# Designing an antibody against a halobacterial DUF7344 protein

The target is a DUF7344 domain-containing protein from Halobacteria, and the sequence used may be just one domain of it.

Target sequence: MTASQLPKRDRRYDLLAAPRRRHLLSLLCEHDRLNLEVLTVELTAREIGVVDGSVPADARRRVRIALVHNHLPRLADHDLVAYDLQTGTIVPAEGFDALEPTVERLCDRSSTASEPAASD

The binder is an antibody Fv, starting from: VH: EVQLVESGAEVKKPGASVKVSCKASGYTFTDYRMHWVRQAPGQRLEWMGWIRPLTGKTKYSQKFQDRVTITRDTSASTAYMELSSLRSEDTAIYYCARMPGGPLKILKYKYGDPSDYWGQGTLVTVSS VL: QSALTQPASVSGSPGQSITISCTGTSSDVRIINSVSWFQQHPGKAPKLMLYDVSNRPSGVSSRFSGSKSGNTASLTISGLQAEDEADYYCSSKLKSNQYVFGGGTKLTVL

Co-folded model of the target and the binder:
């Protein structure tokens, strides 16, 4: 398969291949705004399978680093989110609805989100 | 205490427009979507649309998308619904509502506040 | 018509349990996963009784419960009381992040 045969939707699929990025986007479907620190705890808890939000500091730190240095910049580069690290605010960007079939499927699955341990 | 206070009743002629306001208090206005729902006399509830006050983003019902405009003024904590090209069938009570949702606060709650809050309703009468 | 279908009316006697159905009209059964139920007394705004099929907001009696099977969500009211007499609407979120209400069901307590 040549690079000329990779349409924009295939590159979006690579962006959405990460379970953590999918979970972030599904939370934006259900919530109008996310806070970085709350999001970090939520994603960490889902990945290690805790239900009461008691996450080890080292796991939380690793997830936060990945959000700040990898996931948020990638999502913002594709106009899916906008974020401000000073306030910790994360909101949907103009392109959020442009991926509607894929994003809406993620939002539909988040309404049945009961398997945080199974999503990895 | 969360309150949603709507503007007063309106009487309109066919072909006119109406703009209903909904002033929110008792919470951070930009943290929650605002929905608009109407009910004609003796009829079912109809969802018209929502707005995210923080960004101004809207979604509309397919039925109303050509005639409804939902806006907000964040400095006044107020949402607005404007319905144009009014017809007698648009005679209804128009509600604003805040549904469960808002910002993600803690891990064991899917929604920030699980309560719903409704305006008192605004009667719009369209008659010739 | 509406993406959600409800019976026009149901009735029961005090102390009985009754069930109100809400059936999706499309083959996509995922619409039922986000069903909410609203109670509306005459002249009043609706009140949320259940969301996401079976979750009760604070202050809603445990006599109200919800379930789903296939393409149908159900509201069950146990220990029926006179004040339960009202209109009941189901509502759900569509794939496009839009919302829809069912046609409503009038509950009569005999």
């Amino acid at each position: 398969m040549t690079a000329s045969q990779l349409p924009k939707r295939d590159r979006r699929y690579d962006l959405l291949a990460a379970p953590r990025r999918r979970h972030l986007l599904s939370l934006l479907c259900e919530h109008d705004r996310l806070n970085l620190e709350v999001l970090t705890v939520e994603l960490t808890a889902r990945e290690i399978g805790v239900v009461d939000g008691s996450v080890p500091a080292d796991a939380r730190r690793r997830v936060r680093i990945a959000l700040v240095h990898n996931h948020l910049p990638r999502l913002a580069d594709h106009d899916l989110v906008a974020y401000d690290l000073q306030t910790g605010t994360i909101v949907p960007a103009e392109g959020f609805d442009a991926l509607e079939p894929t994003v809406e499927r993620l939002c539909d699955r988040s309404s049945t989100a009961s398997e945080p341990a199974a999503s990895d | 205490e969360v309150q949603l206070v709507e503007s007063g009743a309106e009487v309109k002629k066919p072909g006119a427009s109406v703009k209903v306001s909904c002033k929110a208090s008792g919470y951070t206005f930009t943290d929650y979507r605002m929905h608009w729902v109407r009910q004609a006399p003796g009829q079912r509830l109809e969802w018209m649309g929502w707005i995210r006050p923080l960004t101004g983003k809207t979604k509309y019902s397919q039925k109303f998308q050509d005639r409804v405009t939902i806006t907000r003024d964040t400095s006044a904590s107020t949402a607005y619904m404007e319905l144009s090209s009014l017809r007698s069938e648009d005679t209804a009570i128009y509600y604003c509502a805040r549904m469960p949702g808002g910002p993600l606060k803690i891990l064991k709650y899917k929604y920030g506040d699980p309560s719903d809050y409704w305006g008192q309703g605004t009667l719009v009468t369209v008659s010739s | 018509q509406s993406a959600l279908t409800q019976p026009a009316s149901v009735s029961g006697s005090p102390g009985q349990s009754i069930t109100i159905s809400c059936t999706g009209t499309s083959s996509d059964v995922r619409i039922i996963n986000s069903v909410s139920w609203f109670q509306q007394h005459p002249g009043k705004a609706p009140k949320l009784m259940l969301y996401d099929v079976s979750n009760r907001p604070s202050g809603v009696s445990s006599r109200f419960s919800g379930s789903k099977s296939g393409n149908t969500a159900s509201l069950t009211i146990s220990g029926l009381q006179a004040e339960d007499e009202a209109d009941y609407y189901c509502s759900s979120k569509l794939k496009s992040n839009q919302y829809v209400f069912g046609g409503g069901t009038k509950l009569t307590v005999l």

The site centers on a loop carrying D32 and R33, flanked by a helix bearing V38 and E42 and by a region around E94. Target residues have no prefix, while antibody residues carry H: (heavy) or L: (light) and are numbered sequentially along each chain.

All structures and all changes in binding are computational predictions, and none is confirmed by measurement. Each design is built on, and compared with, the best so far, called the template.

## CDR-H1 and CDR-H3 around D32 and E42

Design 1 combines H:R33I with H:K105V and underperforms the template in silico. H:R33 originally lies against D32, with a salt bridge and a backbone hydrogen bond, while H:K105 only grazes V38. The variant cannot be placed reliably on the target, so there are no new contacts to read, and either mutation could be responsible.

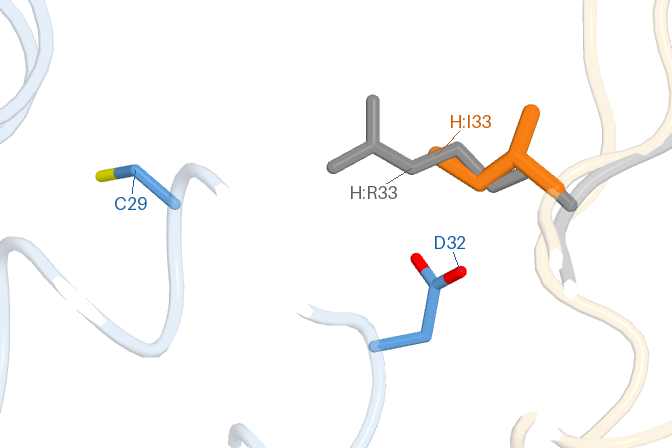
H:R33I near C29 and D32, with the variant laid onto the template's pose (old side chain gray, new one orange, target residues blue). These views use one predicted model apiece and draw its polar contacts as dashes; only those that persist from model to model count as bonds in the text.

Design 2, H:D31Y plus H:I106Y, outperforms the template in silico and replaces it. H:31 trades its salt bridge with R33 for contact with T89 and V91. H:106, previously without a steady partner, now rests against E42 and R46 and makes a backbone hydrogen bond to E42.

The pose shifts, bringing H:Y32 onto R33 and H:T55 onto A93 and E94, while H:L104 leaves L27 and L34. Aromatic rings can cover both nonpolar side chains and the aliphatic stems of charged ones, which may explain the gain, though the two tyrosines share the credit.

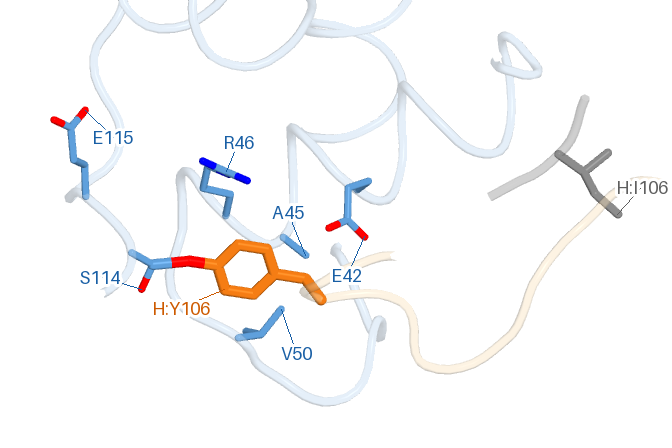
H:I106Y beside E42, A45 and R46, with the old binder laid onto the new pose.

With H:Y32V and H:G101L, design 3 underperforms in silico. The valine gives up the tyrosine's contact with R33 and only brushes D32. The leucine reaches H31, where glycine merely skimmed E30, and L:K95 picks up D108. These additions may not make up for uncovering R33, although the leucine could carry a cost of its own.

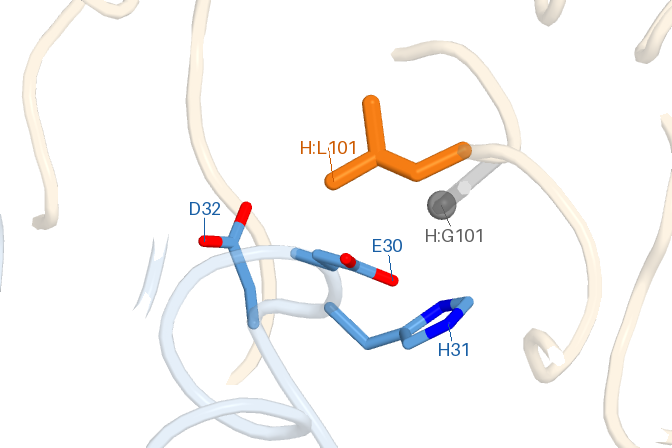
H:G101L next to E30, H31 and D32.

Design 4 carries H:R33G alone and outperforms the template by a wide margin in silico, so it is carried forward. The salt bridge and side-chain contact with D32 disappear, and glycine makes no lasting contact in their place. Elsewhere, H:Y106 gains A45 and H:T55 slips off D97.

A salt bridge is therefore not automatically an asset. One plausible reading is that a bulky residue here crowds the D32 loop, and removing it lets the other loops settle. That would also fit the isoleucine in design 1.

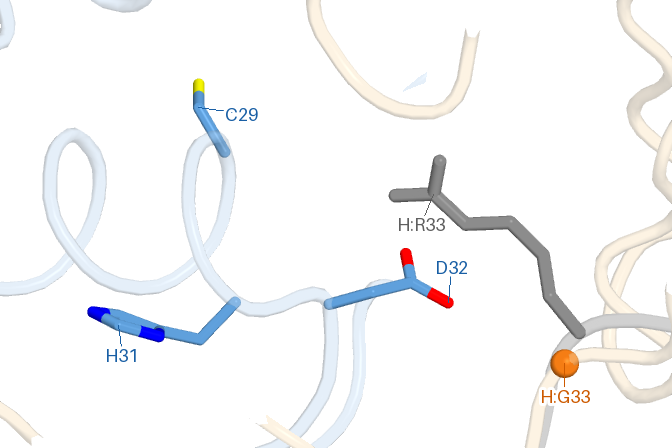
H:R33G near C29, H31 and D32.

## The V38–E42 helix face and CDR-L3

H:L107T and L:K95G make design 5, which outperforms in silico and becomes the template. Leucine lay against V38 and V41, whereas the shorter threonine touches V41 and E42 and adds a backbone hydrogen bond to E42. A smaller side chain may let the loop approach the helix more closely.

L:95 has no persistent contact as either lysine or glycine, but its neighbor L:S96 now meets E30. Hydrogen bonds from H:T55 to D97 and from L:K93 to the E30 backbone are lost. Either mutation may be driving the gain.

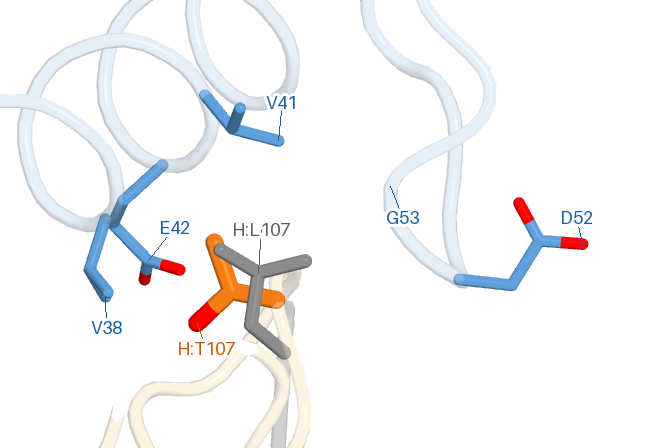
H:L107T with V38, V41 and E42.

## CDR-H1 between R33 and the strands

Design 6 pairs H:Y31D with H:K105R and underperforms badly in silico. In the template, H:Y31 lies across D84 and T89 and hydrogen-bonds to D84. Aspartate returns to the original salt bridge with R33, and the antibody adopts a different pose. H:105 loses its backbone hydrogen bond to E42, with arginine just brushing V38. Contacts go on both sides of the site, so the result suggests, without proving, that covering the strands is worth more than pairing with R33.

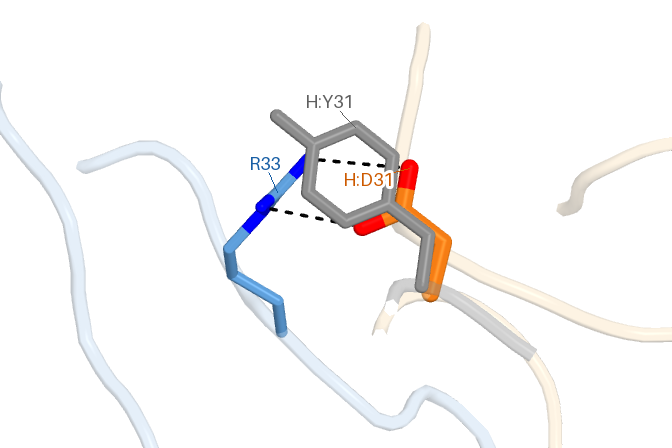
H:Y31D beside R33, with the old binder laid onto the new pose.

Next comes H:Y31W with H:Y32N, and this design 7 underperforms in silico. Tryptophan covers D84, T89 and V91 but lacks the tyrosine's hydrogen bond to D84, and asparagine hardly reaches R33. H:W50 also leaves D32, and L:S96 leaves E30. New hydrogen bonds from H:T55 to D97 and from the H:G102 backbone to H31 apparently do not compensate.

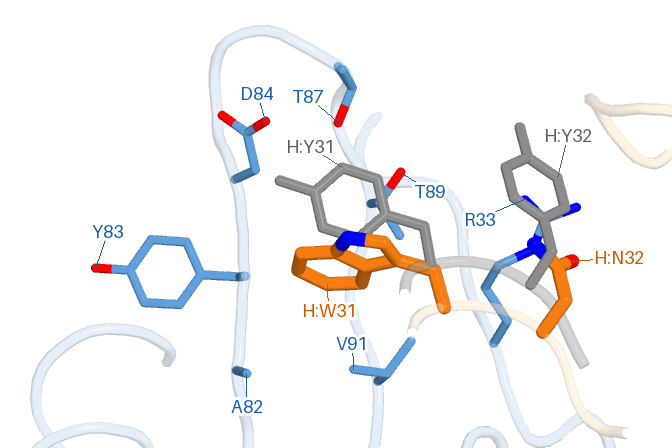
H:Y31W and H:Y32N with R33, D84, T89 and V91.

Design 8, carrying H:Y32F and H:G33R, underperforms the template in silico. Phenylalanine loses R33 and only skims D32. The restored arginine looks well connected, with a salt bridge and backbone hydrogen bond to D32 and a hydrogen bond to the C29 backbone.

However, the pose shifts. H:Y31 moves from D84 to R33 and H:W50 loses D32, while H:R52 and H:L54 gain F96 and V91. Together with design 4, this points to arginine buying local contacts at the expense of the overall fit, though the missing hydroxyl at H:32 may contribute.

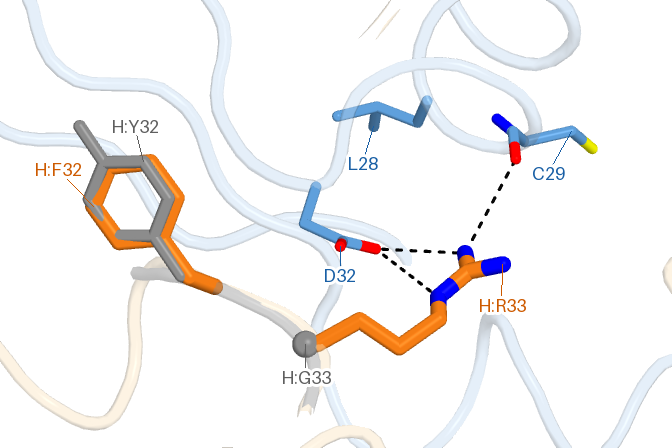
H:G33R and H:Y32F near L28, C29 and D32, with the old binder laid onto the new pose.

## CDR-H2 and the surroundings of D32

The single mutation H:P53A, design 9, performs on a par with the template in silico and is not kept. Neither residue makes a steady target contact, and the loop does not seem to depend on proline's rigidity here.

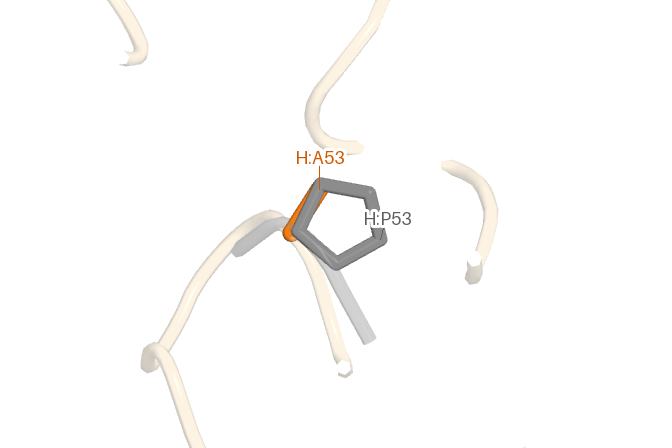
H:P53A, with no target residue close enough to be drawn.

For design 10, the mutations are H:Y32D and H:L54W, and the pair underperforms in silico. Aspartate replaces the ring's contact with a salt bridge to R33, but it also sits near the like charge of D32. Tryptophan settles against A82 and V91, which leucine only grazed.

H:Y31 again leaves D84, this time for R33 and V91, and H:W50 loses D32, although the H:G33 backbone gains a hydrogen bond there. Either charge repulsion or displacement by the larger ring could account for the result.

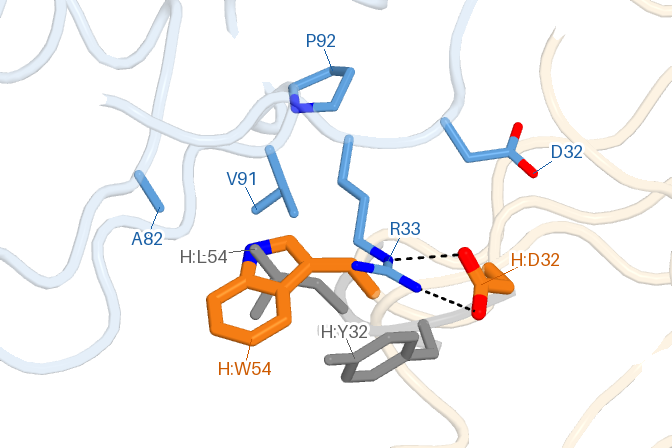
H:L54W and H:Y32D with D32, R33, A82, V91 and P92.

Design 11 introduces H:L54P and H:D113T and underperforms by a large margin in silico. Leucine's light contacts with A82, V91, P92 and E94 shrink to a graze of P92, while H:113 has no steady partner before or after. The pose shifts and H:R52 finds a salt bridge with E100, but H:Y31 loses D84 and H:Y32 loses R33. Proline may distort CDR-H2, or the aspartate may have been supporting CDR-H3 from within the antibody.

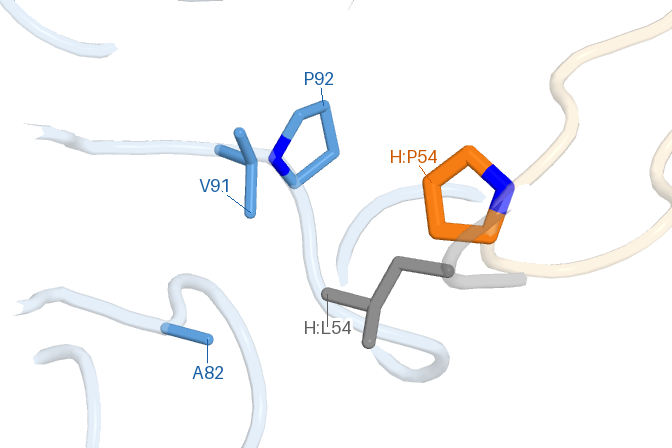
H:L54P near A82, V91 and P92.

H:G101E with H:K108R, design 12, roughly matches the template in silico, and the template stays. Where glycine brushed R33, glutamate contacts H31 and D32 and hydrogen-bonds to the D32 backbone. It also brings a negative charge close to D32, which may cancel the benefit. H:108 has no stable contact either way, and H:T55 regains D97.

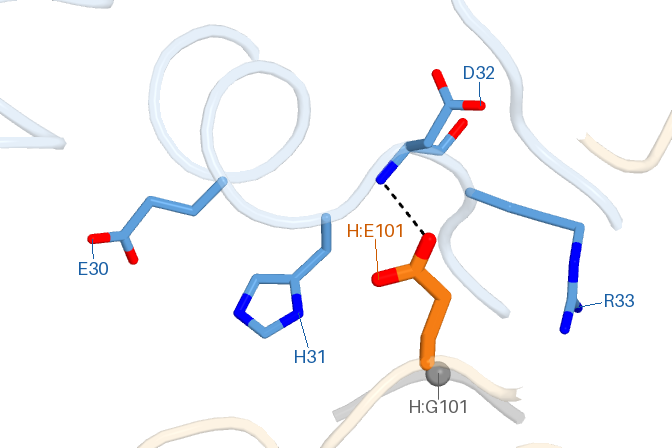
H:G101E among E30, H31, D32 and R33.

Design 13 combines H:R52L and H:D113W, and in silico it underperforms severely. H:R52 normally forms salt bridges with D32 and D97 while resting against P92, and leucine cannot supply that charge. No reliable pose emerges for the variant, so losing this link is only a likely explanation. H:D113 makes no steady target contact, but both designs that replace it fare much worse, so it may matter too.

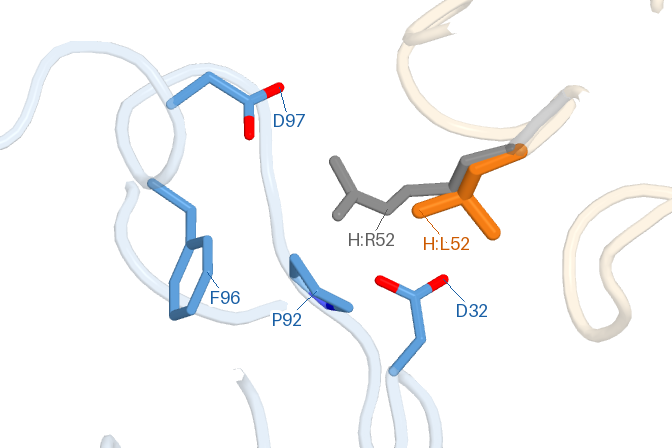
H:R52L near D32, P92, F96 and D97, with the variant laid onto the template's pose.

## CDR-H3 along the helix

Design 14, H:Y106F with H:T107V, comes out about level with the template in silico and is not adopted. Phenylalanine keeps the tyrosine's contacts with E42, A45, R46 and V51. Valine keeps V41 and E42 and adds V38. Both retain their backbone hydrogen bonds to E42, which suggests that shape and main-chain placement matter more here than the hydroxyl groups.

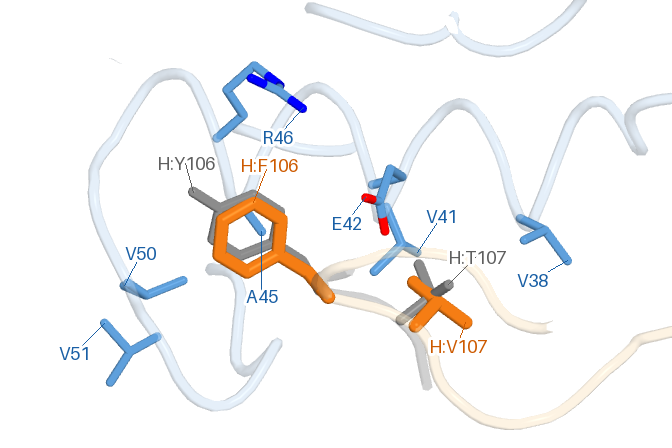
H:Y106F and H:T107V with V38, V41, E42, A45, R46 and V51.

## The resulting interface

The best overall is design 5, carrying H:D31Y, H:R33G, H:I106Y, H:L107T and L:K95G. It far outperforms the starting antibody in silico, and its interface is predicted with confidence.

Final sequence: VH: EVQLVESGAEVKKPGASVKVSCKASGYTFTYYGMHWVRQAPGQRLEWMGWIRPLTGKTKYSQKFQDRVTITRDTSASTAYMELSSLRSEDTAIYYCARMPGGPLKYTKYKYGDPSDYWGQGTLVTVSS VL: QSALTQPASVSGSPGQSITISCTGTSSDVRIINSVSWFQQHPGKAPKLMLYDVSNRPSGVSSRFSGSKSGNTASLTISGLQAEDEADYYCSSKLGSNQYVFGGGTKLTVL

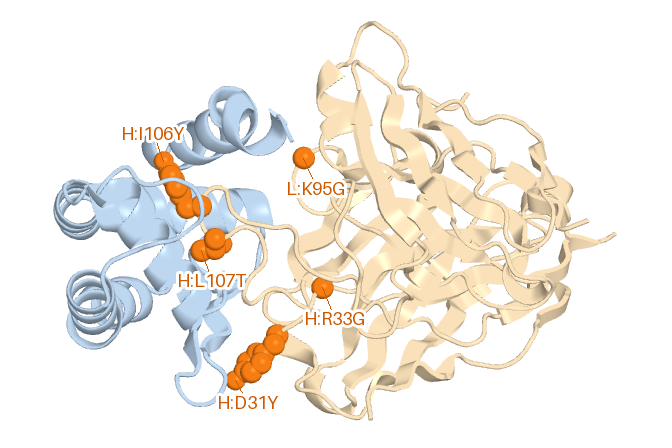
The whole final complex, with the target pale blue, the binder pale orange and side chains that differ from the start as orange spheres.

On the helix, the predictions favor an aromatic ring at H:106, spanning E42, A45, R46 and V51, and a small branched residue at H:107, either threonine or valine. H:105 to H:107 hold E42 through backbone hydrogen bonds, with H:L104 and H:Y111 covering V38.

Across the rest of the site, they favor tyrosine at H:31 on D84 and T89, tyrosine at H:32 against R33, and glycine at H:33. H:W50 lies on D32, and the positive side chains of H:R52 and H:K57 meet the acidic patch, the first reaching D32 and D97 and the second D97.

The predictions argue against bulk at H:33, even when it brings a salt bridge, and against swapping the CDR-H1 tyrosines for acids that pair with R33. Replacing H:R52, H:L54 or H:D113 also looks risky, although each was changed only alongside another mutation.